An arginine near the end of a helix stood at the center of this site on an acylphosphatase from Gammaproteobacteria, offering both its long side chain and its backbone to an antibody Fv. The structures were all modelled, and each outcome came from comparing predicted interfaces, with nothing measured.

Target sequence: MSRGADSGGSRASEGRVEGRVQGVSFRAAMQAAARRCGAAGWVRNRPDGSVEFLVQGDAAAVQAMLDWARRGPPGASVDAFNARETDPSPGLTDFEVRF

Starting Fv: VH: DVQLQESGPSLVKPSQTLSLTCSVTGDLITSGLFSWIRKFPGNRLEYMGYVTKDNKTEYNPSLKSRISITRDTSKNQYYLDLNSVTTEDTATYYCANSRTGYWGQGTLVTVSA VL: DIVLTQSPATLSVTPGNSVSLSCRASQSVGMLFHWYQQKSHESPRLLIKFASYRHSGIPSRFSGSGSGTDFTLSINSVETEDFGMYFCQQLFGPIETFGGGTKLEIK

Here is the predicted structure of the unmutated complex.
Amino acid sequence: MSRGADSGGSRASEGRVEGRVQGVSFRAAMQAAARRCGAAGWVRNRPDGSVEFLVQGDAAAVQAMLDWARRGPPGASVDAFNARETDPSPGLTDFEVRF
Amino acid sequence: DVQLQESGPSLVKPSQTLSLTCSVTGDLITSGLFSWIRKFPGNRLEYMGYVTKDNKTEYNPSLKSRISITRDTSKNQYYLDLNSVTTEDTATYYCANSRTGYWGQGTLVTVSA
Amino acid sequence: DIVLTQSPATLSVTPGNSVSLSCRASQSVGMLFHWYQQKSHESPRLLIKFASYRHSGIPSRFSGSGSGTDFTLSINSVETEDFGMYFCQQLFGPIETFGGGTKLEIK
């Protein structure tokens, strides 16, 4: 987020990636990338083997994170990517790994 | 408006520790990474490292034996300590925030006998 | 480390003309790439974030393009306040790096 006080341009997208995406440090790598991009949100593993996430921030930061998630970290193989826009969550200021 | 301001000595002798402070002011809460970057004579920029609000750090490997970046949340201040400096550490030092894209004004530090 | 190579090192231009500045990365950085301007005696100013997004308050004559390894900053109709240094930055690798800069100067 650019100033933290105004989220008028703030966007959120939730998404899911499938493939070889668990056990490859996907969650830790996504957290690092989000912090560098200034994006907030969260990422978690699902029982079906996919990784689910939410990214929030200005439109540019969100797009950069979606682009990142399509590729994943080294060692990952993303076979399917799905994302949709959703409403921003107030108060989200960091990017968390959730369980 | 958010402002970042570096402060500290402008002259440091070789082998000493360079210590700088980044003060963050304004009514806005800033989040993201707080980074230190330096610009050498000749316009080369070098990323030194960052600290998060949760005190997680990452340092440039070229500096990792000599660098410490810390914060004091009660003062809204961020610190750089660079040990065992040489004349090659002469540079303008900046602090910056990754989410706002704002940099401080920079402070020139000269390392000279 | 990911090396960013900026070219040319110096660009001389008459105000009113347009220019393009190049930055090439030694490996793909996707969209995790920024452009900065730094004028004499000023702090760096973020111009273009994530390869192509103009930062708030940046005039529309500045634009960015590219992804992966090849990035371009374009300035249409250069104005006198545009002269100075331009740097690229990548945020993909474990350590962020900067290009060596392009000096934009009056012809």

Binder residues carry H: or L: for the heavy or light chain, and target residues have no prefix. Numbering is sequential along each chain rather than by an antibody scheme.

That arginine was R36. At the start it lay against H:L33 and L:L91 and hydrogen bonded to the backbone of L:F92 and L:G93. The heavy chain also reached R35, G38 and the loop residue D94, while the light chain covered C37 and a second helix from A60 to D67. Each step tested a substitution on the parent sequence, the best design up to that point.

## Step 1: H:D54R

H:D54R, in CDR-H2, scored below the parent sequence. The aspartate had sat near the like charge of D94, and the arginine rested against D94 without forming a salt bridge. L:F92 gained contact with W68, while L:M31 lost A64. Reversing the charge looked sensible, but a long cation may have been a poor fit so near R35.

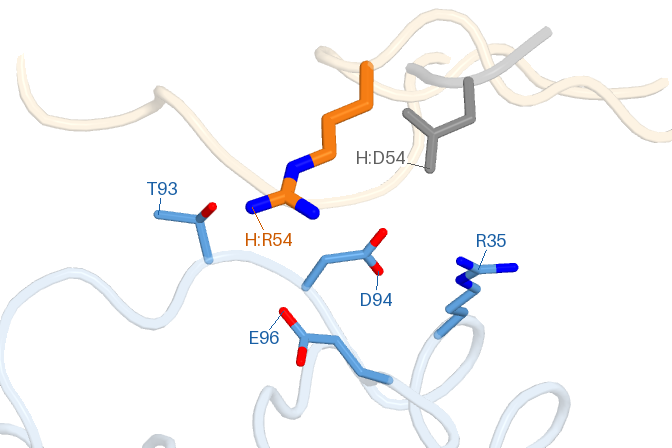
H:D54R beside R35, T93, D94 and E96, with the old side chain gray, the new one orange and target residues blue. The close-ups each come from a single predicted structure, whose polar contacts are dashed; the text follows the consensus of the predictions, so the two can differ.

## Step 2: H:T100N

With H:T100N in CDR-H3, the design was far less likely to bind, by the model. Neither residue made a lasting contact with the target. Elsewhere L:F92 reached W68 and L:K49 left A60, which hardly explained so large a drop. The branched threonine may have helped to shape the loop.

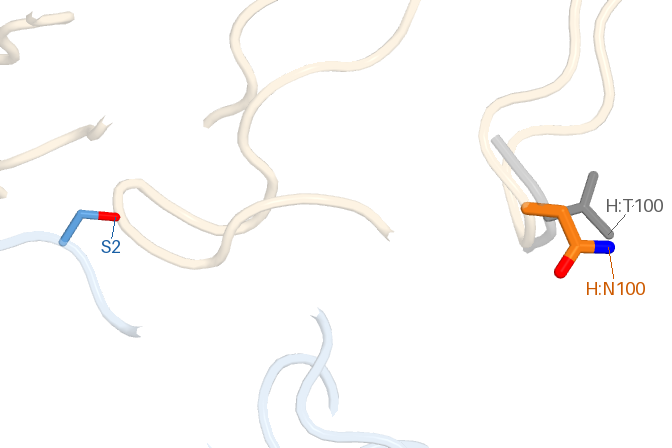
H:T100N shown with target residue S2.

## Step 3: H:R99Y

H:R99Y, also in CDR-H3, scored about level with the parent sequence, which was kept. Tyrosine still lay against G38 but lacked the arginine's hydrogen bond to that backbone. Meanwhile H:S31 bonded to the T93 backbone and H:T52 met R35, perhaps making up the difference.

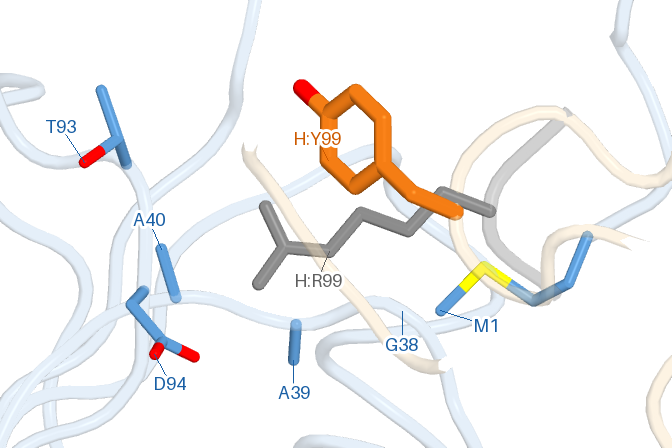
H:R99Y with nearby target residues including G38, A39, A40, T93 and D94.

## Step 4: L:L91E

The CDR-L3 substitution L:L91E gave a much poorer predicted binder. Leucine had pressed against R36, whereas with glutamate the model could not place the Fv reliably. An acid might seem the natural partner for arginine, but this position probably needed a nonpolar surface, and burying a carboxylate is costly.

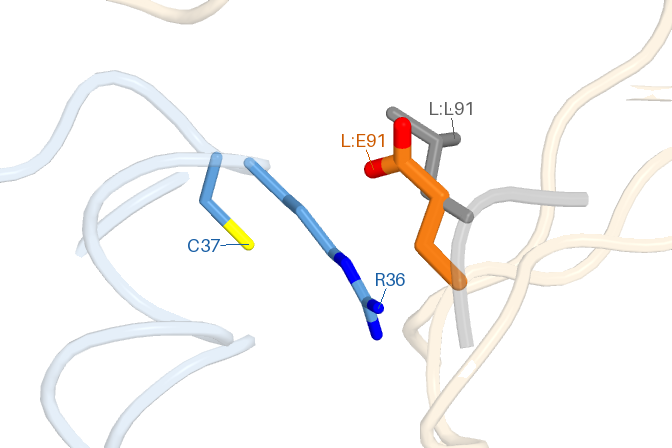
L:L91E next to R36 and C37.

## Step 5: H:E58P

H:E58P, in CDR-H2, was computed to be unfavorable. Neither side chain held on to the target, yet the Fv shifted, losing the H:R99 hydrogen bond to G38 and the L:K49 contact with A60. Proline restricts the backbone and lacks an amide hydrogen, so it may have distorted the support for the loop.

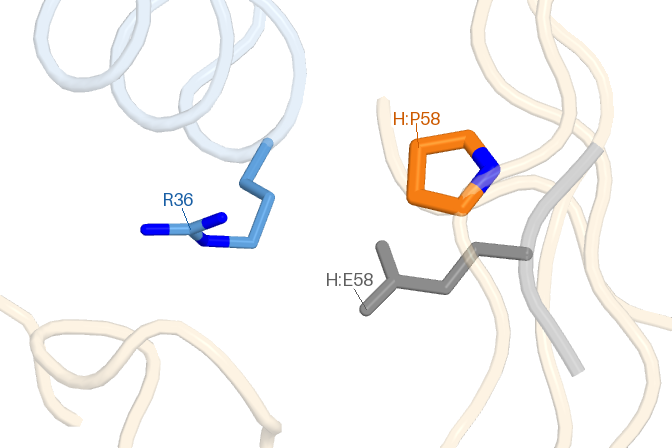
H:E58P shown with R36.

## Step 6: H:N55G

H:N55G left the prediction essentially unchanged and was not carried forward. This CDR-H2 position had no consistent contact with the target as either asparagine or glycine. Both residues suit tight turns, which may explain the indifference.

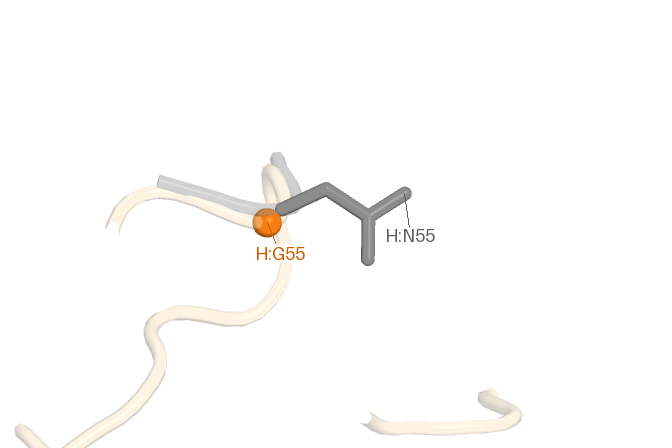
H:N55G, with no target residue near enough to be drawn.

## Step 7: H:G101L

H:G101L, in CDR-H3, made the design more likely to bind, by the model, and entered the parent sequence. Like the glycine, the leucine had no stable target contact, but the Fv settled differently. H:S31 now hydrogen bonded to the T93 backbone and lay against D94, and H:R99 gave up its hydrogen bond to G38.

In this arrangement H:R99 bonded to the T93 backbone and H:D54 formed a salt bridge with R35. The benefit seemed indirect, perhaps arising from a less flexible CDR-H3.

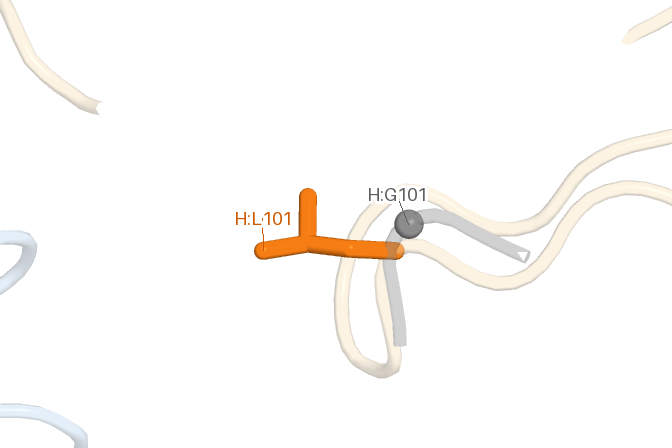
H:G101L, with no target residue within drawing range.

## Step 8: H:G32S

H:G32S, in CDR-H1, produced a poorer predicted binder. Glycine had only grazed R35 and D94, whereas serine rested on D94 and hydrogen bonded to it. However, H:S31 lost its hold on T93 and D94, and H:R99 lost its bond to T93. The new hydrogen bond apparently cost more than it returned.

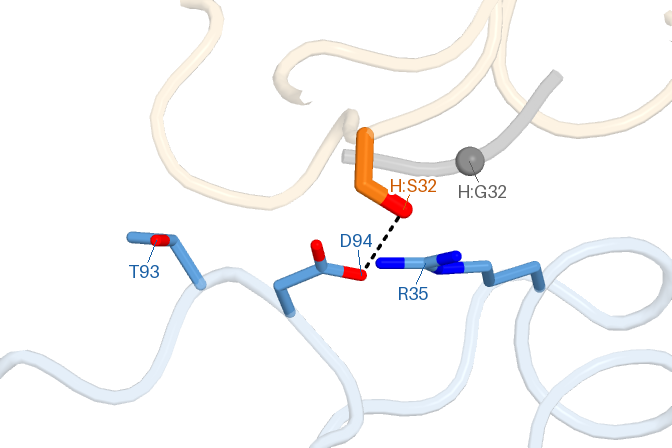
H:G32S beside R35, T93 and D94.

## Step 9: H:R99T

The model scored H:R99T below the parent sequence. Arginine had spanned G38 and T93, but the short threonine bonded to the R35 backbone instead, and the Fv moved. H:S31 came away from T93 and D94, although H:K53 found the T93 backbone and L:L32 reached A64 and W68. Since tyrosine had been tolerated in the earlier pose, size probably mattered more here than charge.

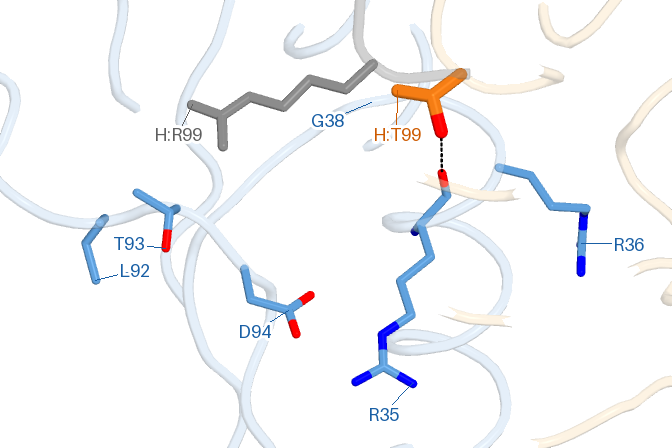
H:R99T among R35, R36, G38, L92, T93 and D94.

## Step 10: H:D54N

H:D54N was computed to be roughly neutral, so aspartate stayed. The amide traded the salt bridge with R35 for a hydrogen bond to D94. H:S31 touched T93 but lost its hydrogen bond there, both it and H:K53 left D94, and the L:G93 backbone bonded to R36. A short polar residue seemed able to work with either charged neighbor.

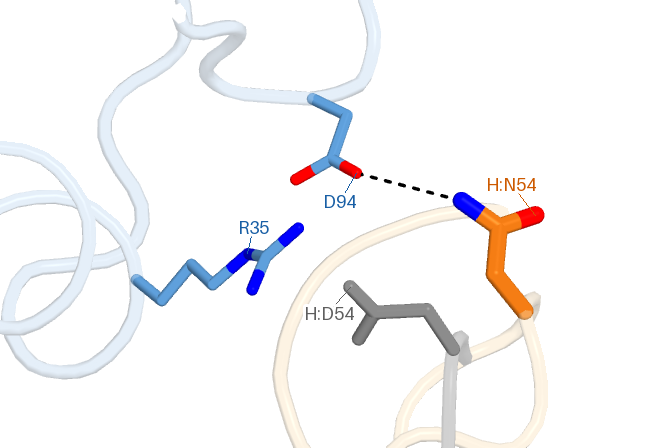
H:D54N with R35 and D94.

## Step 11: L:M31L

L:M31L, in CDR-L1, yielded a better predicted binder and became part of the parent sequence. Leucine covered Q63, A64 and D67 just as methionine had, and L:F92 gained contact with W68. That contact had also appeared in unfavorable steps, so it was an incomplete explanation. The less flexible leucine may have fitted the helix face at a lower entropic cost.

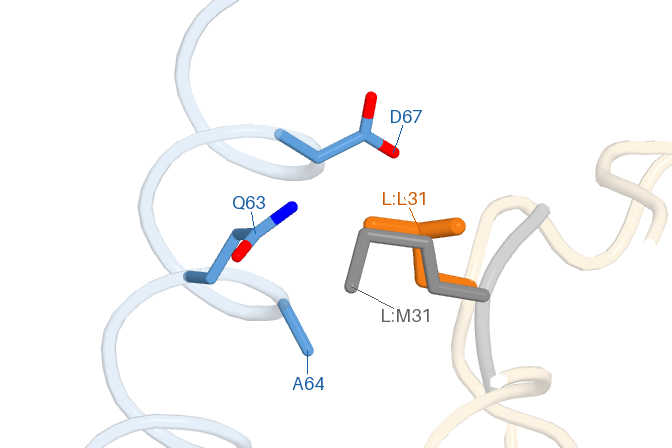
L:M31L against Q63, A64 and D67.

## Step 12: L:R54A

The score hardly moved with L:R54A, and the substitution was not kept. Neither arginine nor alanine at this CDR-L2 position engaged the target, so the side chain appeared to contribute little.

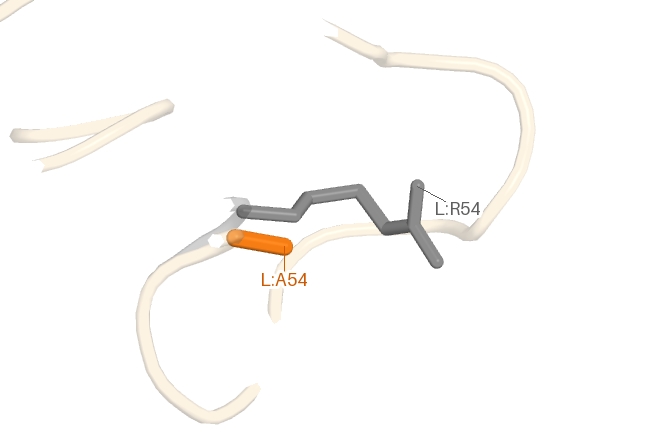
L:R54A, with no target residue close enough to show.

## Step 13: L:G30S

By the model, L:G30S in CDR-L1 made binding less likely. Serine, like glycine, only brushed D67 and R71, and L:Y53 gained a hydrogen bond to R3. These contacts did not account for the decline. The loop may have needed a backbone conformation that glycine adopts more easily.

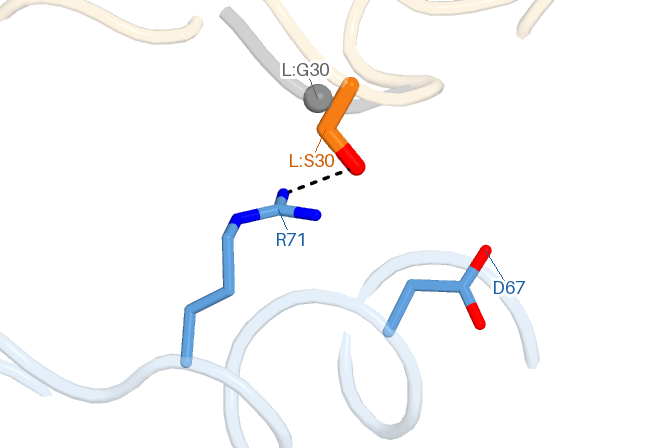
L:G30S near D67 and R71.

## Step 14: H:D54L

H:D54L was unfavorable in the calculation. The salt bridge with R35 disappeared, and leucine scarcely reached D94. The Fv shifted, with H:S31 moving its packing from D94 to T93 and H:S98 losing its contact with R36. Unlike asparagine, leucine offered no polar interaction to replace the lost one.

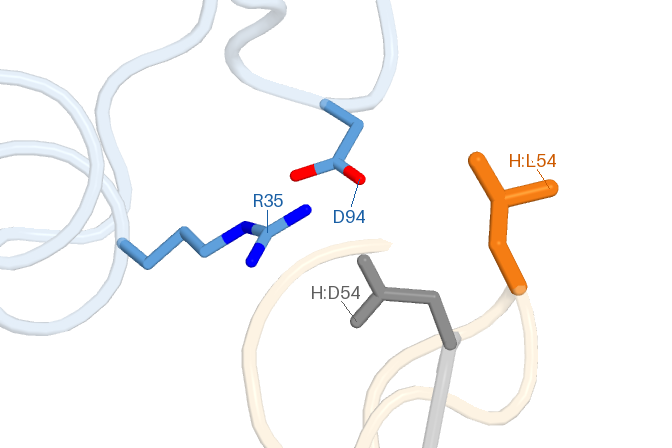
H:D54L with R35 and D94.

## Step 15: H:S98P

H:S98P, in CDR-H3, scored far below the parent sequence. Serine had hydrogen bonded to the R35 backbone and lain against R36, while proline, which cannot donate a hydrogen bond, only skimmed R35, R36 and C37. As the Fv moved, H:L33 left R36, H:S31 left T93 and D94, and H:D54 approached the like charge of D94. H:E58 gained a salt bridge with R36, evidently too little to offset the lost anchor and a probably distorted loop.

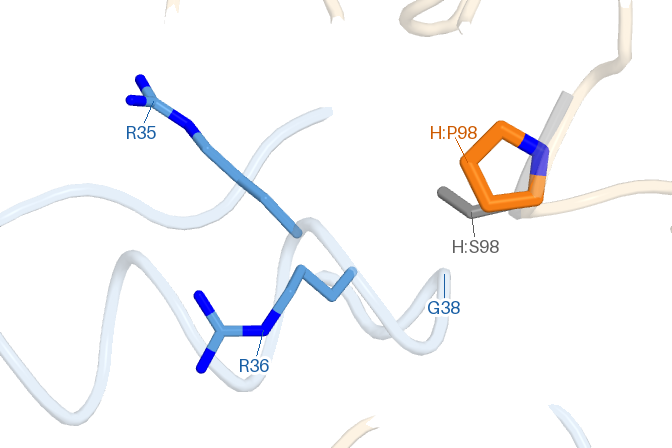
H:S98P beside R35, R36 and G38.

## Step 16: L:L32M

L:L32M, in CDR-L1, was computed to be favorable and was adopted into the parent sequence. Leucine had touched C37, but methionine extended to A33 and W68 as well, and L:L91 also closed onto C37. The longer, unbranched side chain probably filled the nonpolar recess between the helices more completely.

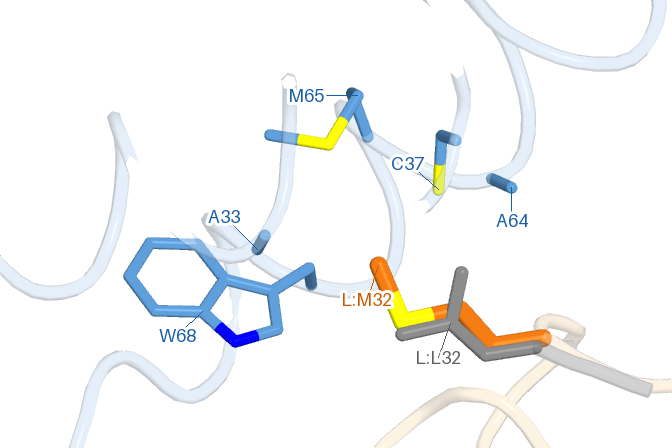
L:L32M among A33, C37, A64, M65 and W68.

## Step 17: H:D54E

H:D54E made for a poorer predicted binder. Glutamate kept the salt bridge with R35 but also came near the negative D94. H:K53 paired with D94 while nearing the positive R35, H:K56 lost its hydrogen bond to Q31, and L:L91 left C37. Even with the charge conserved, the extra length seemed to unsettle this cluster.

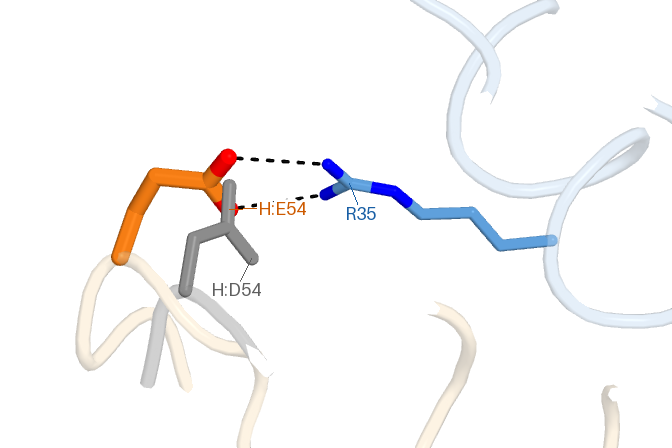
H:D54E shown with R35.

## What the predictions favored

The best design combined H:G101L, L:M31L and L:L32M. It was a far better predicted binder than the start, and its interface was modelled with confidence.

Best design: VH: DVQLQESGPSLVKPSQTLSLTCSVTGDLITSGLFSWIRKFPGNRLEYMGYVTKDNKTEYNPSLKSRISITRDTSKNQYYLDLNSVTTEDTATYYCANSRTLYWGQGTLVTVSA VL: DIVLTQSPATLSVTPGNSVSLSCRASQSVGLMFHWYQQKSHESPRLLIKFASYRHSGIPSRFSGSGSGTDFTLSINSVETEDFGMYFCQQLFGPIETFGGGTKLEIK

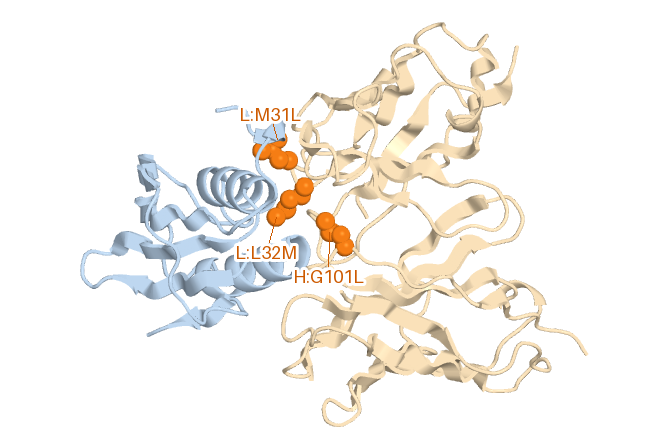
The whole final complex, with the target pale blue, the binder pale orange and side chains that differ from the start as orange spheres.

The predictions favored holding R35 and R36 with nonpolar packing and backbone hydrogen bonds. H:L33 and L:L91 supplied the packing, the small polar H:S98 bonded to the R35 backbone, and the main chain from L:L91 to L:G93 bonded to R36.

Across the helices they favored hydrophobic side chains of matching shape: leucine at L:31 over A64, and methionine at L:32 reaching A33, C37 and W68. The aromatic L:F50, L:Y53 and L:F92 and the salt bridge from L:K49 to D58 completed this face, although those residues were never varied.

Toward the T93 loop, the model preferred a short polar residue at H:54, either aspartate or asparagine, and a large one at H:99, with H:S31 free to meet T93 and D94. Behind the interface it preferred leucine at H:101 and threonine at H:100.

The changes to avoid, by the model, were an acid at L:91, proline at H:98 or H:58, long or nonpolar residues at H:54, and serine in place of glycine at H:32 or L:30. A new hydrogen bond or salt bridge did not improve the prediction when neighboring contacts were lost along with it.